User: The target is a cupin from Actinocatenispora: MPALSYADAPTVEAHGISARPMAVPSRGSTELAIWYLTVPPHSDPQQHSVDREEVFVVRSGVLSGHIDGAAVAAGPGDALLVPPGVEFAVGNSGDEPAVALVCTSAGVTATVQGAPVTPPWSR

The starting nanobody, numbered sequentially like the target, is: QVQLVESGGGLVQAGGSLRLSCTASGYDFAFDGMAWYRQAPGKERELVAAISYGGITNYADSVKGRFTISRDNTKNTVSLQMDSLKPEDTAVYYCNAIRLAGHYSFAPHFWGQGTQVTVSS

Reply: All structures and binding outcomes here are computed predictions, not measurements.

User: The first round is P108H, at a CDR3 proline with no stable target contact. What happens?

Reply: P108H is predicted to be advantageous, and this design becomes the incumbent, the best so far. The histidine makes no lasting contact either, and binder L100 loses target P119, so the contacts do not explain the gain.

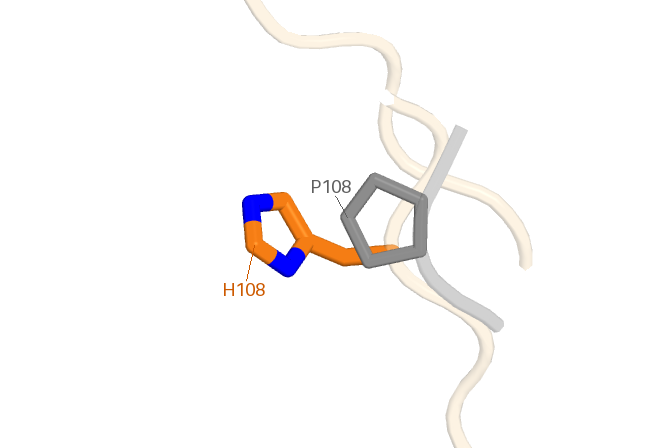
P108H, with the old side chain gray and the new one orange; target residues, blue in close-ups, are too distant to appear. Only one of the repeated predictions is pictured each time, with dashes for its possible hydrogen bonds; the description keeps to bonds found in a majority of the models.

User: Next is G102F+S105D+F106M in CDR3. G102 grazes the target around I17, S105 hydrogen-bonds to the target's Q46 backbone, and F106 rests against target A14, H15 and I17.

Reply: Together they are predicted to be severely damaging. F102 meets target I17, S18, A19, L37 and W121, but D105 touches Q46 without the hydrogen bond, and M106 disengages. Bulk replacing glycine may displace the loop, though no single mutation can be blamed.

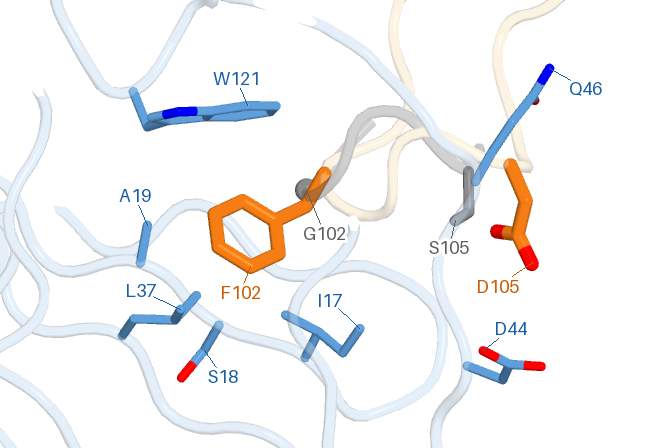
G102F+S105D near target I17, L37, Q46 and W121.

User: What about A101S? This CDR3 alanine only brushes target V12, E13 and A14.

Reply: The serine is predicted to be advantageous and joins the incumbent. It merely skims target A14, but binder Y104 gains a backbone-to-backbone hydrogen bond with target Q46, suggesting a better-seated loop.

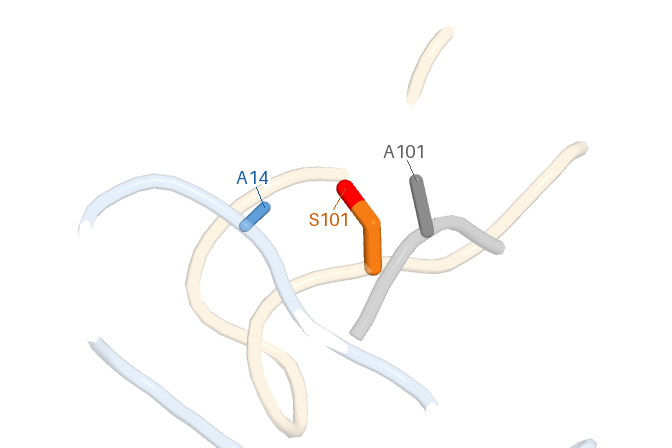
A101S beside target A14.

User: Besides making that bond, Y104 nestles among target H48, A110, V112, P119 and W121. How does Y104T fare?

Reply: On this incumbent, it is predicted to be strongly damaging. Threonine hydrogen-bonds to target H48 and retains A110 and P119, but gives up Q46, V112 and W121. Despite some gains elsewhere, binder D32 loses its salt bridge to target R123, and binder H103 leaves target W35. The new contacts apparently cannot offset the losses in this setting.

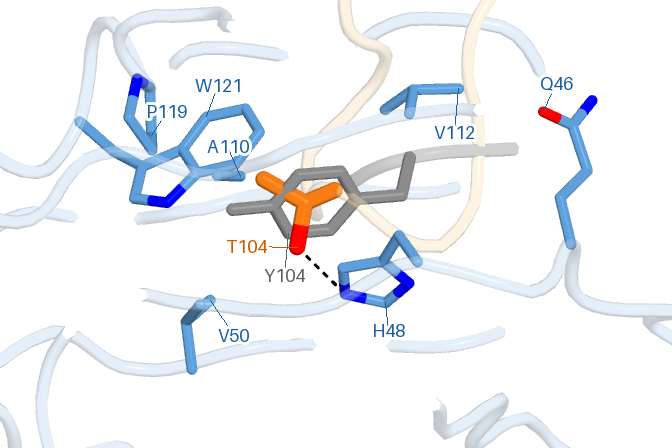
Y104T among target Q46, H48, A110, V112, P119 and W121.

User: D32 in CDR1 has that salt bridge, touches target P120 and pairs backbones with target T118. What does D32L do?

Reply: It is predicted to be damaging. Leucine finds no stable partner, and binder Y53 and G54 also lose their hydrogen bonds to T118, although binder F31 picks up P120 and R123. The aspartate probably helps align both CDR1 and CDR2 with this target segment.

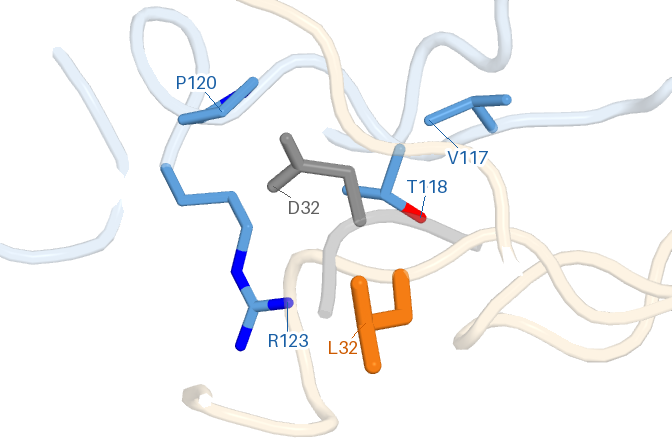
D32L near target T118, P120 and R123.

User: And Y104W, enlarging the CDR3 ring that lies against target H48 and W121?

Reply: The prediction is that this is highly damaging. Tryptophan reaches target W35, V50, E54 and V108, but loses V112 and the Q46 backbone bond, while binder H103 loses target W35 and W121. The larger ring may win its contacts by crowding out its neighbour.

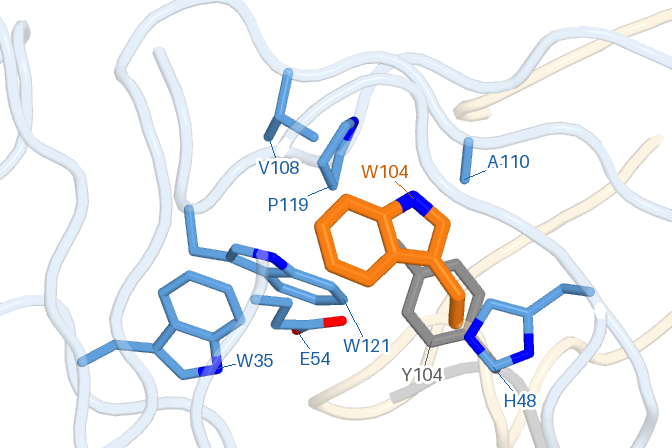
Y104W among target W35, H48, E54, V108 and W121.

User: In CDR2, Y53 leans on target T118 and R123, with a backbone hydrogen bond to T118. What of Y53I?

Reply: Isoleucine is predicted to be damaging. It preserves those contacts, yet binder D32 loses its salt bridge, and binder G54 and Y104 lose hydrogen bonds to target T118 and Q46, respectively. A flat ring may support the surrounding geometry better than a branched chain.

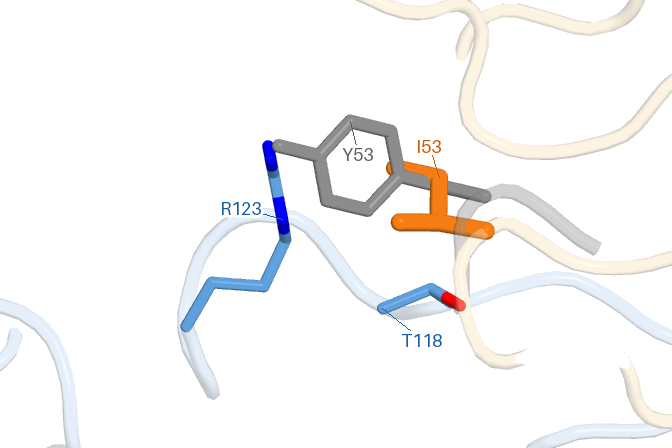
Y53I beside target T118 and R123.

User: Now I98A+L100M+G102L in CDR3. I98 touches target V117, L100 covers target V117, P120 and W121, and G102 skims target A14 and I17.

Reply: This set is predicted to be severely damaging. The nanobody cannot be placed reliably, so its new contacts are unknown. Weaker hydrophobic packing and crowding at the glycine position are both plausible causes.

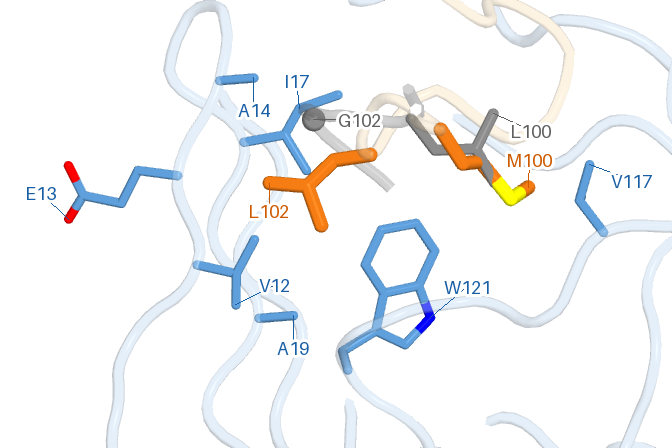
L100M+G102L with target A14, I17, V117 and W121.

User: How about D32W, replacing the aspartate that engages target T118, P120 and R123?

Reply: D32W is predicted to be very damaging. Like leucine, tryptophan makes no sustained contact. Hydrophobic bulk seems a poor substitute for a short acidic side chain beside the target's arginine.

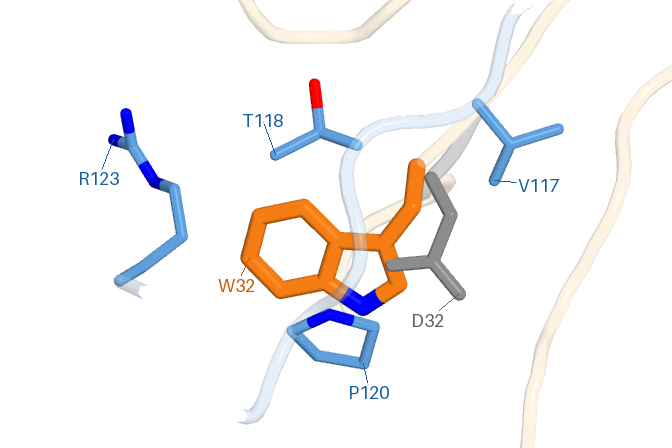
D32W near target T118, P120 and R123.

User: The next round is R99E+H103L+F106Y in CDR3. R99 has no stable contact, H103 hydrogen-bonds to target W35 and touches L37, F56 and W121, and binder F106 meets target A14 and H15.

Reply: The combination is predicted to be strongly damaging. E99 stays unengaged, L103 contacts target I17, A19, L37 and W121, and Y106 lies against target H15 and I17. Binder Y104 loses target Q46 and V112. Leucine's inability to replace the histidine's hydrogen bond may contribute, but this round does not isolate it.

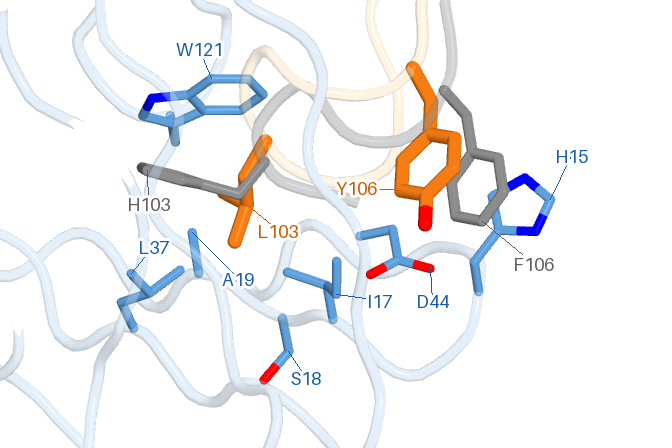
H103L+F106Y near target H15, I17, L37 and W121.

User: S52 in CDR2 sits against target P116 and V117. What follows from S52L?

Reply: It is predicted to be damaging. Leucine keeps both and adds target T109, but binder I56 loses T109, binder A50 loses target A115, and binder G54 loses its bond to target T118. A small residue probably lets CDR2 lie closer to this strand.

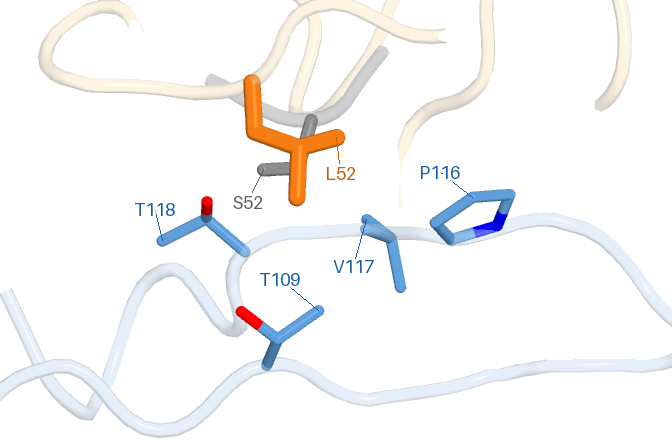
S52L with target T109, P116, V117 and T118.

User: And L100F, at the CDR3 leucine covering target V117, P120 and W121?

Reply: Phenylalanine is predicted to be damaging here. It holds V117 and P120 but not W121, and binder H103 parts from target W35 and F56. The rigid ring likely fits this hydrophobic patch less well and shifts the loop.

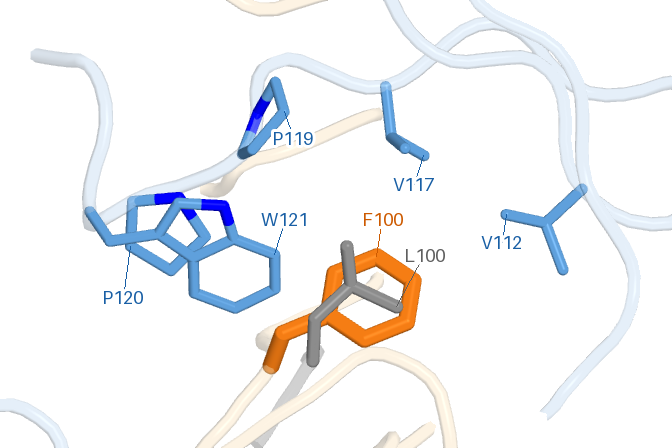
L100F near target V117, P120 and W121.

User: Next is Y53F+G54D+Y104T. Y53 and G54 both make backbone hydrogen bonds to target T118, and Y53 also touches target R123. Y104 bonds to target Q46 and fills the space around H48.

Reply: This trio is predicted to be advantageous and is carried into the incumbent. F53 and D54 keep the T118 bonds, and D54 takes over the R123 salt bridge from binder D32. T104 hydrogen-bonds to target H48 and touches A110 and P119. Since Y104T alone is strongly damaging, the CDR2 pair appears to change the balance, perhaps through the new salt bridge, though neither of those mutations is tested separately.

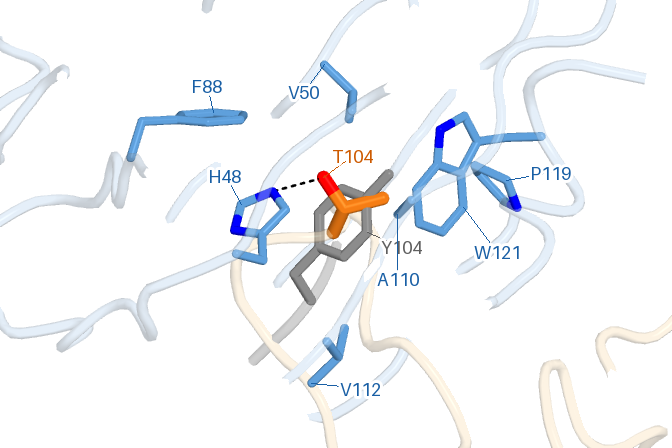
Y104T among target H48, F88, A110 and P119.

User: What about F53Y+S101A+S105D? F53 contacts target T118, and S101 target A14. S105 now touches target P45 and hydrogen-bonds to the backbones of Q46 and V90.

Reply: These mutations are predicted to be damaging. Y53 retains T118, A101 only grazes the target, and D105 keeps P45 and a Q46 bond but loses V90. Binder H103 also loses target E54 and F88. Aspartate cannot donate a hydrogen bond as serine's hydroxyl does, which may matter, as may undoing A101S.

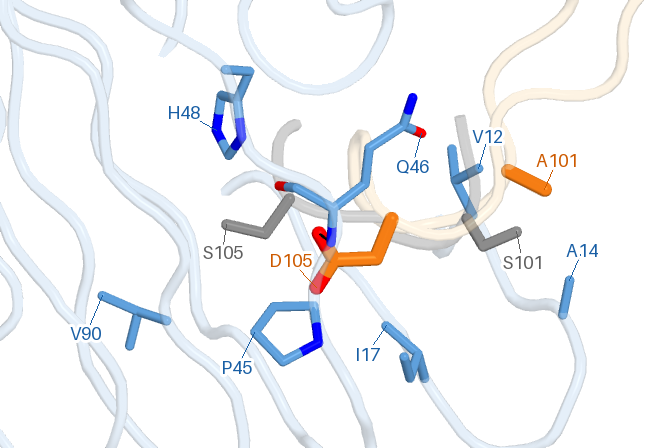
S101A+S105D near target A14, P45, Q46 and V90.

User: Then F53L+S101P+F106H? F53 and S101 contact target T118 and A14 as before, while F106 spans target I17, V39, S43, D44 and P45.

Reply: Taken together, they are predicted to be damaging. L53 keeps T118 and P101 gains a backbone hydrogen bond with A14, but H106 retains only I17 and P45. Binder S52 loses a bond to target T118, and binder H103 loses target E54 and F88. The smaller, more polar ring at 106 may cover its patch poorly, although the effects cannot be separated.

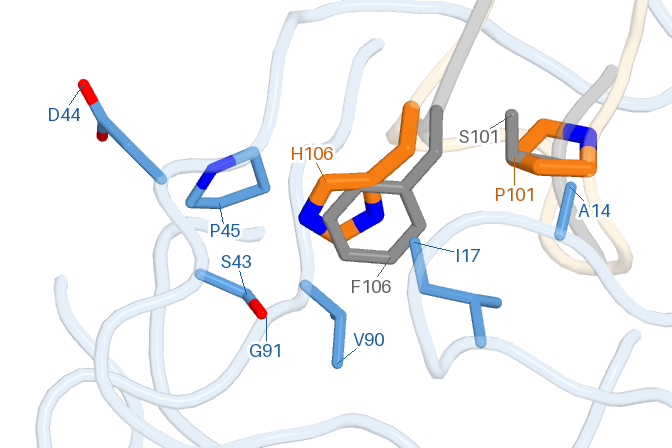
S101P+F106H near target A14, I17, S43, D44 and P45.

User: G102 lies in light contact with target V12, I17, S18, A19, W35, L37 and W121. How does G102E do?

Reply: Glutamate is predicted to be severely damaging. It only brushes I17, A19 and W121, while binder D54 loses its salt bridge and binder H103 loses target E54 and F88. This largely nonpolar recess probably suits neither charge nor bulk, and the loop may need glycine's flexibility.

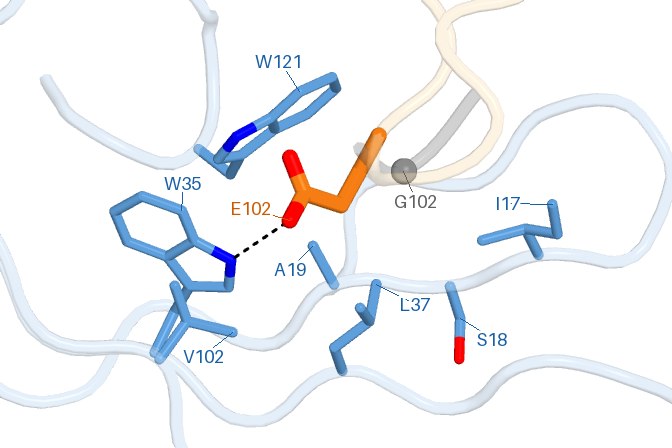
G102E among target I17, A19, W35, L37 and W121.

User: And H103L alone? The histidine now hydrogen-bonds to target E54 and nestles against L37, F56 and F88.

Reply: That is predicted to be highly damaging. Leucine keeps only L37, and binder T104 loses its hydrogen bond to target H48. Histidine seems to fit because it offers both a ring for the aromatic neighbours and a polar nitrogen for the glutamate.

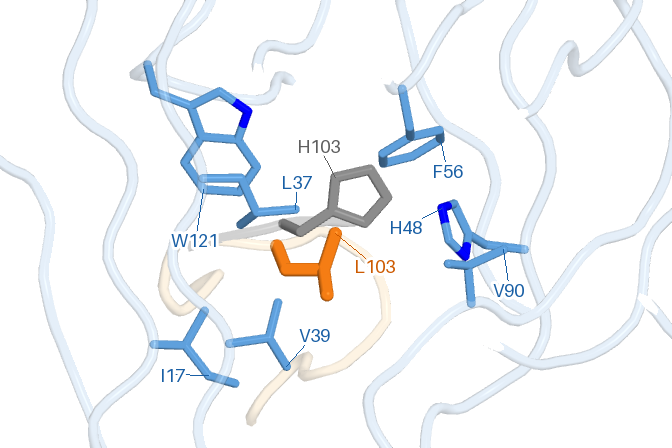
H103L near target L37, H48 and F56.

User: Which design is best overall?

Reply: The incumbent with Y53F+G54D+A101S+Y104T+P108H has a confidently modelled interface and is predicted to bind far better than the start. Its sequence is: QVQLVESGGGLVQAGGSLRLSCTASGYDFAFDGMAWYRQAPGKERELVAAISFDGITNYADSVKGRFTISRDNTKNTVSLQMDSLKPEDTAVYYCNAIRLSGHTSFAHHFWGQGTQVTVSS

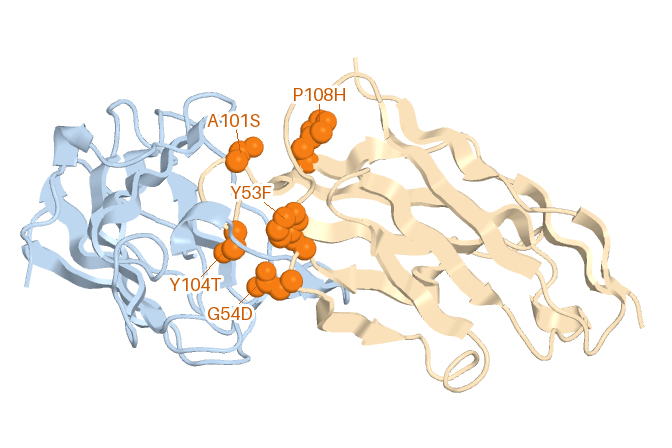
The final complex, with the target pale blue, the binder pale orange and the mutated side chains as orange spheres.

User: What does this target want from a binder?

Reply: The predictions favor a close fit along target G114 to R123. Binder D32, F53 and D54 make backbone hydrogen bonds to target T118, with an acidic side chain meeting R123. In the binder, position 32 does best as aspartate, 52 small and 53 aromatic, while aliphatic I98 and L100 cover target V117.

Further along CDR3, they favor serine at 101, glycine at 102 and histidine at 103, facing target E54 and its aromatic neighbours. Threonine at 104 bonds to target H48, but is favored only alongside Y53F+G54D. Binder S105 bonds to the target backbone and F106 covers the patch around target I17 and P45, though neither is varied alone. Histidine at binder position 108 is favored without an evident contact.

They disfavor hydrophobic replacements at 32 and 103, and added bulk at 52, 100, 102 and 104. A larger side chain often gains contacts of its own while costing its neighbours their hydrogen bonds.